User: The target is a DUF4399 domain-containing protein from Verrucomicrobiota, possibly just one domain of it.

Its sequence: MKRTLLAATALLCSVALAPAQDDKPEPPDPLNTPSPKGARAYIIGLRDGRTVKSPVTIRFGLKKMGVCPAGLFLPDTGHHHLLINMDASELDPKAPIPTIENKCLHYGKGQTEVTLDLPKGTHTLQLAFANFAHMLHKPAVISKKITITVE

The starting minibinder: DSQDLLSEFYLLAKSGNFDIEEFEKIFDKFEEEYKEYFSEKQLEKLKKKFLREIKEKKKEYEENGKSPGELADVALKYFVEFIQEYREVAKENN

In silico complex, binder last:
Amino acid sequence: MKRTLLAATALLCSVALAPAQDDKPEPPDPLNTPSPKGARAYIIGLRDGRTVKSPVTIRFGLKKMGVCPAGLFLPDTGHHHLLINMDASELDPKAPIPTIENKCLHYGKGQTEVTLDLPKGTHTLQLAFANFAHMLHKPAVISKKITITVE
Amino acid sequence: DSQDLLSEFYLLAKSGNFDIEEFEKIFDKFEEEYKEYFSEKQLEKLKKKFLREIKEKKKEYEENGKSPGELADVALKYFVEFIQEYREVAKENN
Repeated sequence: MKRTLLAATALLCSVALAPAQDDKPEPPDPLNTPSPKGARAYIIGLRDGRTVKSPVTIRFGLKKMGVCPAGLFLPDTGHHHLLINMDASELDPKAPIPTIENKCLHYGKGQTEVTLDLPKGTHTLQLAFANFAHMLHKPAVISKKITITVE
Repeated sequence: DSQDLLSEFYLLAKSGNFDIEEFEKIFDKFEEEYKEYFSEKQLEKLKKKFLREIKEKKKEYEENGKSPGELADVALKYFVEFIQEYREVAKENN
């Protein structure tokens, strides 16, 4: 089935007047979840510039928030995504964090580490912490990006 | 709270109790937060679109033997897109 979204919304009533209340707050955004001041993700025990052998174990550190499986809302919780050879600035903060084979990995069961077979060469690693709906928190909870060399 | 309703929606889908009437009740509660931004006709149209898409996806997944967890993940994705559509339209109405 094609995912082509046809804009059939043109069938709206011809008298579609906007609400007359310009002073109202913006509409609710249940996907916009706050992060506590000082919340951060970090990669445990693997320093920027390290040379390692494959497989590589990457452990996910977190401050001031709790790990929770995707889909369940609890305040100040989320789950990890791992960016490989990708920068968190490439993420669209208005969209769910994508799952991209070998580049953007999703740990929606609340995993706190992974062991990966990485090809020889240099790789960047960065964590992005997502809410119940796979969205970045506001402010974003991300790690520093590190570079490792696999030999 | 609308975030609690989203969790309820996800848990309902994941349980395998994918009853369209129960989803509709959850959507009605969720839409109460948007009544001031839309006409009743706009809300009805958006709700019908979403329920149609979920019903079609449920049928597809059942026919292909997909698990309740797989359906719940897809339903959550559609619900996220649905919320974003509501917000975009509501901003344009303001």

What is the site like?

Expert: It is made of target loops: a proline-rich stretch from K24 to T33, plus A70 to F73, K94 to P96 and F132 to M135. The binder faces them with helices 1, 2 and 4. All structures and binding effects here are computed, and only experiments could confirm them.

User: What does D4V/K91H do? Binder D4 in helix 1 grazes target F73, and K91 in helix 4 rests against target P27.

Expert: This design scores below the start, which remains the parent sequence. It cannot be placed reliably on the target, so its contacts are unknown, and either change could be responsible.

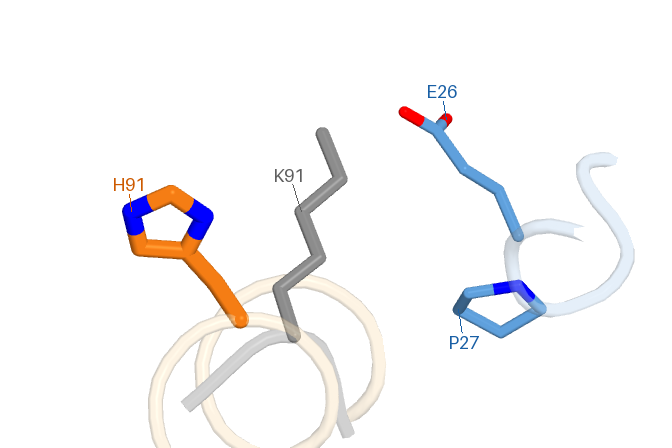
K91H overlaid on the parent's pose, with the old side chain gray, the new one orange, and target E26 and P27 blue. Each close-up shows one of several predicted models, with close polar atoms joined by dashes; only those that persist from model to model count as bonds in the text.

User: And L6I? This helix 1 leucine lies against target P30 and F132.

Expert: L6I is predicted to boost binding and joins the parent sequence. Isoleucine touches the same two residues, so the contacts alone don't explain the gain. Its branching, closer to the backbone, may fit their rings better.

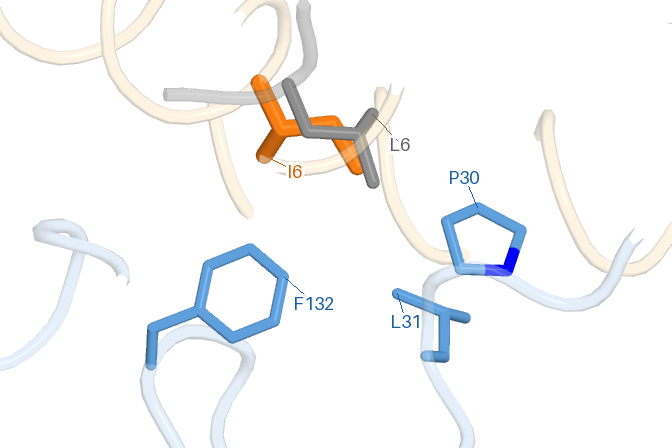
L6I with target P30, L31 and F132.

User: What about Q3P? Binder Q3 in helix 1 hydrogen-bonds to the target's P30 backbone and touches P30, F73 and F132.

Expert: It is expected to hurt, so Q3 stays. No dependable pose emerges, but proline cannot donate a hydrogen bond as the glutamine amide does, which is a plausible cost.

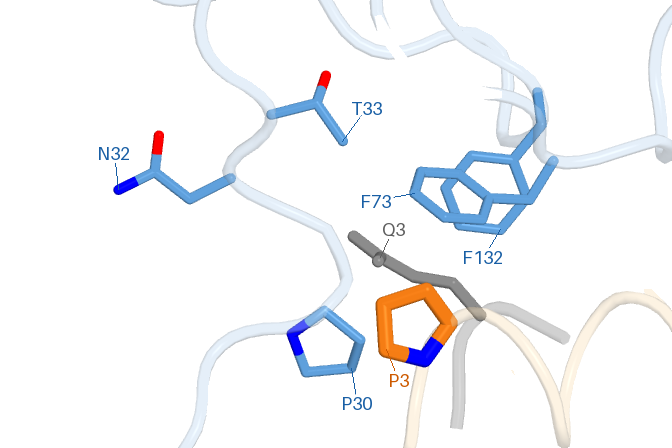
Q3P with target P30, F73 and F132.

User: How does Y10H/K48E fare? Y10 in helix 1 covers target A70, G71 and L72, while K48 in helix 3 has no lasting target contact.

Expert: It scores far below the parent sequence and is dropped, with its placement uncertain. The smaller, more polar histidine may cover that loop poorly, though the charge reversal at binder position 48 could also matter.

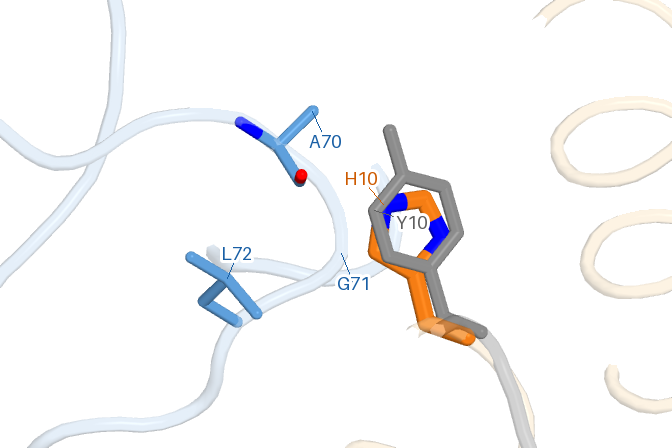
Y10H overlaid on the parent's pose, beside target A70, G71 and L72.

User: And Y10W/Y34F? Binder Y10 meets that same loop. Y34 in helix 2 touches target P27 and P28 and hydrogen-bonds to the P28 backbone.

Expert: The pair is predicted to diminish binding, and both tyrosines stay. Without a reliable pose, the reasons are tentative: tryptophan may be too bulky, and phenylalanine lacks the hydroxyl for that hydrogen bond.

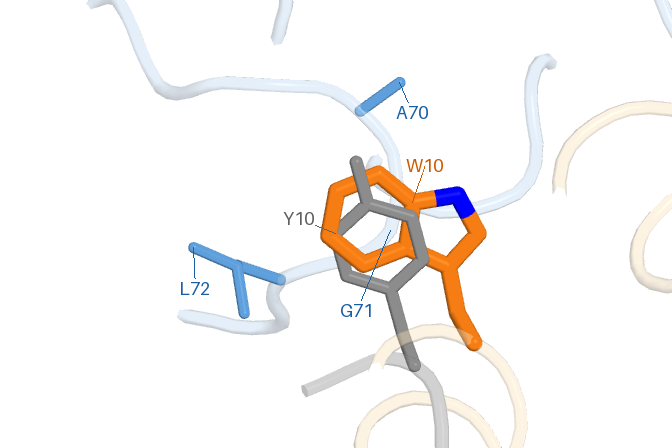
Y10W with target A70, G71 and L72.

User: What happens with Q3P/Y61F? Binder Q3 has its hydrogen bond to target P30 and its contacts with F73 and F132. Y61 in helix 3 makes no consistent target contact.

Expert: This design scores far below the parent sequence and is set aside without a clear pose. Since Q3P alone costs less, Y61F seems to add a penalty in this pairing, which the interface contacts don't explain.

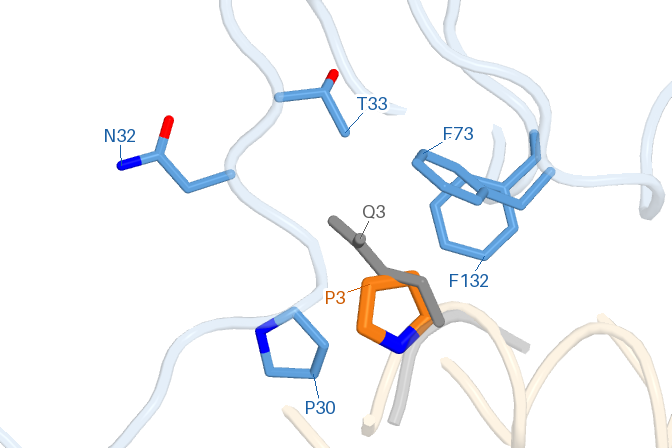
Q3P overlaid on the parent's pose, near target P30, F73 and F132.

User: What about L76Y? L76 in helix 4 only brushes target G71, F132 and H134.

Expert: It is expected to hurt badly, so leucine stays. The new contacts are uncertain, but the space between these target loops may be too narrow for a tyrosine ring. Light contact need not mean spare room.

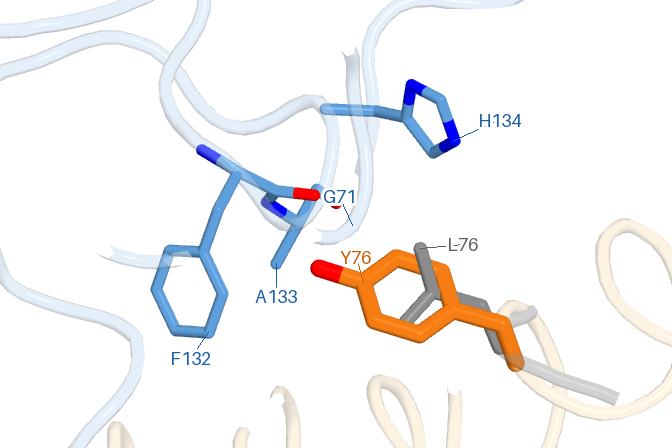
L76Y overlaid on the parent's pose, among target G71, F132, A133 and H134.

User: And K77M/Y86W? Both positions are in helix 4, and neither old residue touches the target consistently.

Expert: The design scores above the parent sequence, and both changes carry forward. M77 reaches target P96 and H134, while W86 still has no stable contact. Methionine's flexible, nonpolar chain plausibly suits those rings, but the pairing prevents crediting it alone.

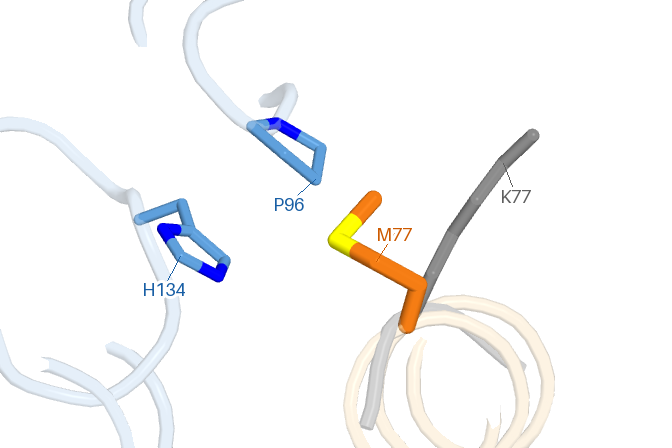
K77M with target P96 and H134.

User: How about I6Y/Y34L? Binder I6 sits against target P30 and F132, and Y34 meets target P27 and P28, hydrogen-bonding to the latter's backbone.

Expert: These changes are predicted to diminish binding sharply and are not kept. There is no trustworthy pose. Tyrosine may crowd a spot that fits isoleucine, while leucine gives up both the ring and the hydroxyl at binder position 34.

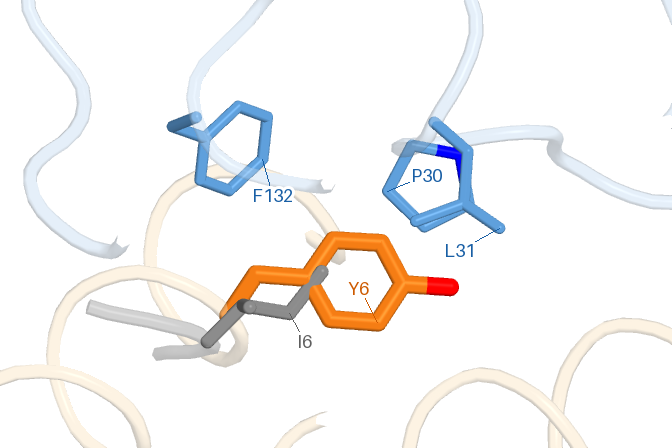
I6Y overlaid on the parent's pose, beside target P30, L31 and F132.

User: What does S7T/Y37W do? S7 in helix 1 hydrogen-bonds to the target backbone at G71 and F73. Y37 in helix 2 does so at E26 and lies along E26 to P28.

Expert: The pair is expected to help and enters the parent sequence. T7 keeps both hydrogen bonds and adds contact with target L72, probably through its extra methyl group. W37 loses the bond to target E26 but spans P25 to P28, and broad aromatic rings generally pair well with prolines. Either change, or both, could supply the gain.

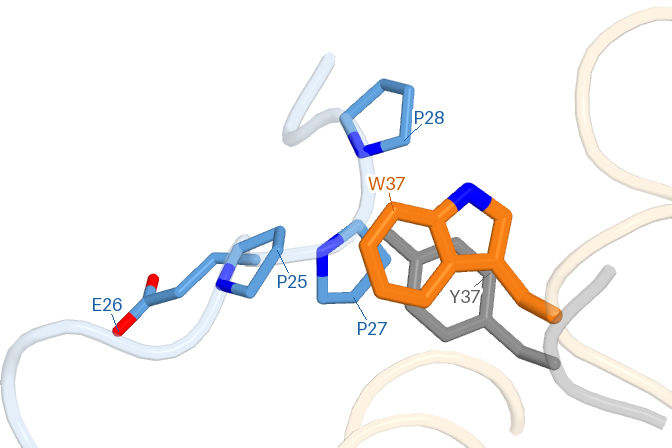
Y37W with target P25, E26, P27 and P28.

User: And I6T/V80A? Binder I6 touches target P30 and F132, and V80 in helix 4 nestles against target L31 and A133.

Expert: It scores far below the parent sequence and is discarded. T6 keeps only target F132, and A80 trades its partners for target P96. Elsewhere, binder L76 gains target A133, but Y10 loses target L72, and Q84 loses its hydrogen bond to the target's K94 backbone. Shrinking two nonpolar side chains, and making one polar, may unsettle the wider interface.

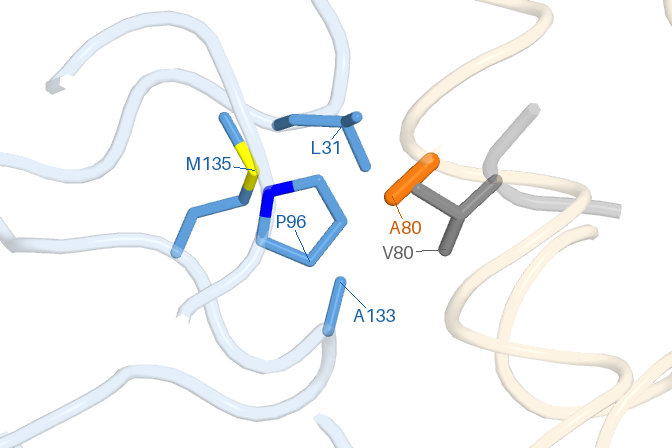
V80A with target L31, P96, A133 and M135.

User: What about I6K alone, at that same contact with target P30 and F132?

Expert: Lysine is predicted to diminish binding greatly, so I6 stays. The pose is unresolved, but burying a charge against two nonpolar rings is likely to be costly.

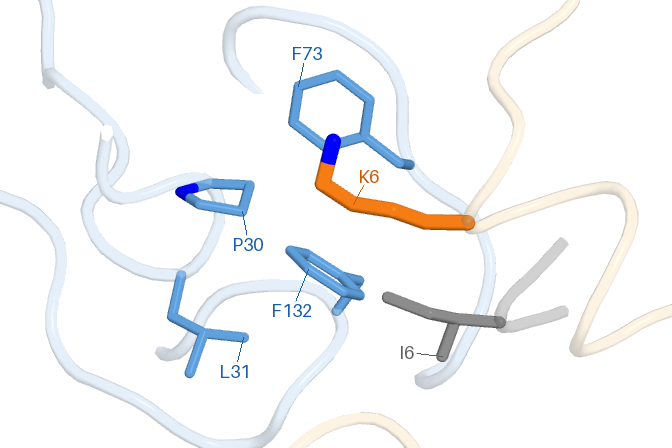
I6K with target P30, L31, F73 and F132.

User: And Q3F? Binder Q3 still touches target P30, F73 and F132 and hydrogen-bonds to the P30 backbone.

Expert: This change is expected to hurt a great deal and is left out. F3 touches target P30 and F73 but loses F132 and the hydrogen bond. Despite the aromatic neighbours, the position seems to need a side chain that can bond to the backbone.

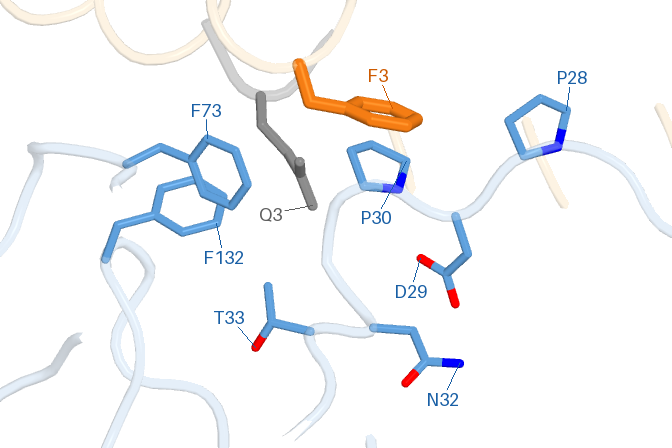
Q3F with target residues including P30, F73 and F132.

User: How does Q3P/Y34W do? Binder Q3 has those same contacts, while Y34 touches only target P28 in the current parent sequence.

Expert: It scores below the parent sequence, which stands. P3 keeps all three neighbours but lacks the hydrogen bond, and W34 meets target P27 and P28. Binder E36 gains a backbone hydrogen bond to target K24, and W37 bonds to the target's P25 backbone. The loss fits a need for glutamine's amide, though Y34W may contribute.

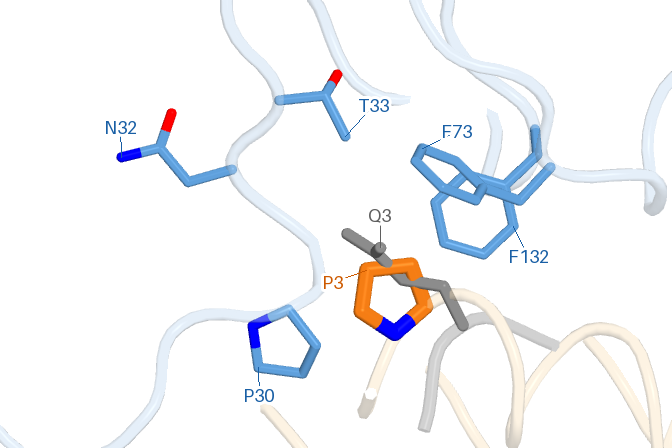
Q3P with target P30, N32, T33, F73 and F132.

User: What about R87L? R87 in helix 4 forms salt bridges with target E26 and D29, hydrogen-bonds to the P27 and P28 backbone, and lies along P27 to D29.

Expert: R87L is predicted to boost binding and is kept. L87 touches only target D29, while binder W37 gains a hydrogen bond to the target's P25 backbone. The contacts don't readily explain a gain after so many losses. Perhaps arginine's bonds fail to repay the cost of shedding water and fixing a long side chain in place.

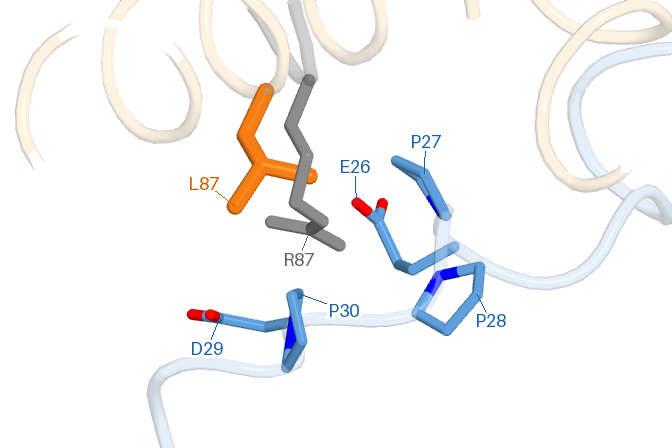
R87L with target E26, P27, P28, D29 and P30.

User: Which design is best overall?

Expert: The one carrying L6I/S7T/Y37W/K77M/Y86W/R87L. It scores far above the start, and its interface is predicted with confidence.

Its sequence: DSQDLITEFYLLAKSGNFDIEEFEKIFDKFEEEYKEWFSEKQLEKLKKKFLREIKEKKKEYEENGKSPGELADVALMYFVEFIQEWLEVAKENN

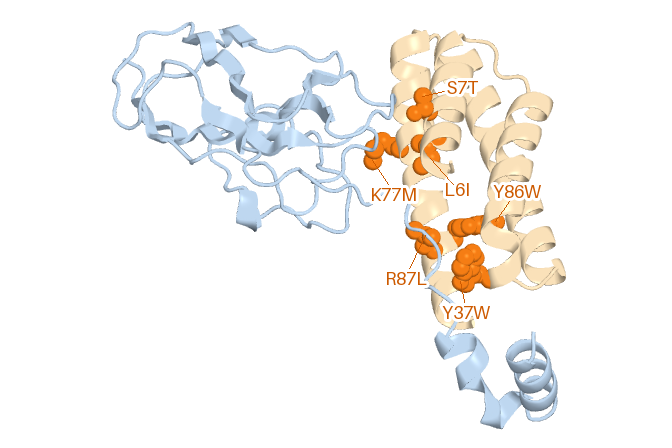
The final complex, with the target pale blue, the binder pale orange, and side chains that differ from the start as orange spheres.

User: So what does this target want from a binder?

Expert: The predictions favor well-fitted nonpolar contacts with its loops, together with hydrogen bonds to their backbone. On binder helix 1, the clearest preferences are glutamine at 3, bonding to target P30, and isoleucine at 6, against target P30 and F132. A small hydroxyl side chain at 7 and tyrosine at 10 engage the target's G71 to F73 loop.

On helix 2, the favored design lays aromatic Y34 and W37 along the target's prolines. On helix 4, nonpolar L76, M77, V80 and I83 cover the target surface around L31, P96, A133 and H134, and Q84 bonds to the target's K94 backbone. Leucine is preferred to arginine at 87, even beside acidic target residues. The preferences at binder positions 7, 10, 34, 37, 77 and 80 rest on paired changes and are less certain.

The predictions argue against proline or phenylalanine at binder position 3, lysine at 6 and tyrosine at 76. More tentatively, they also disfavor bulky or polar residues at 6, replacing Y10 or Y34, and shrinking V80.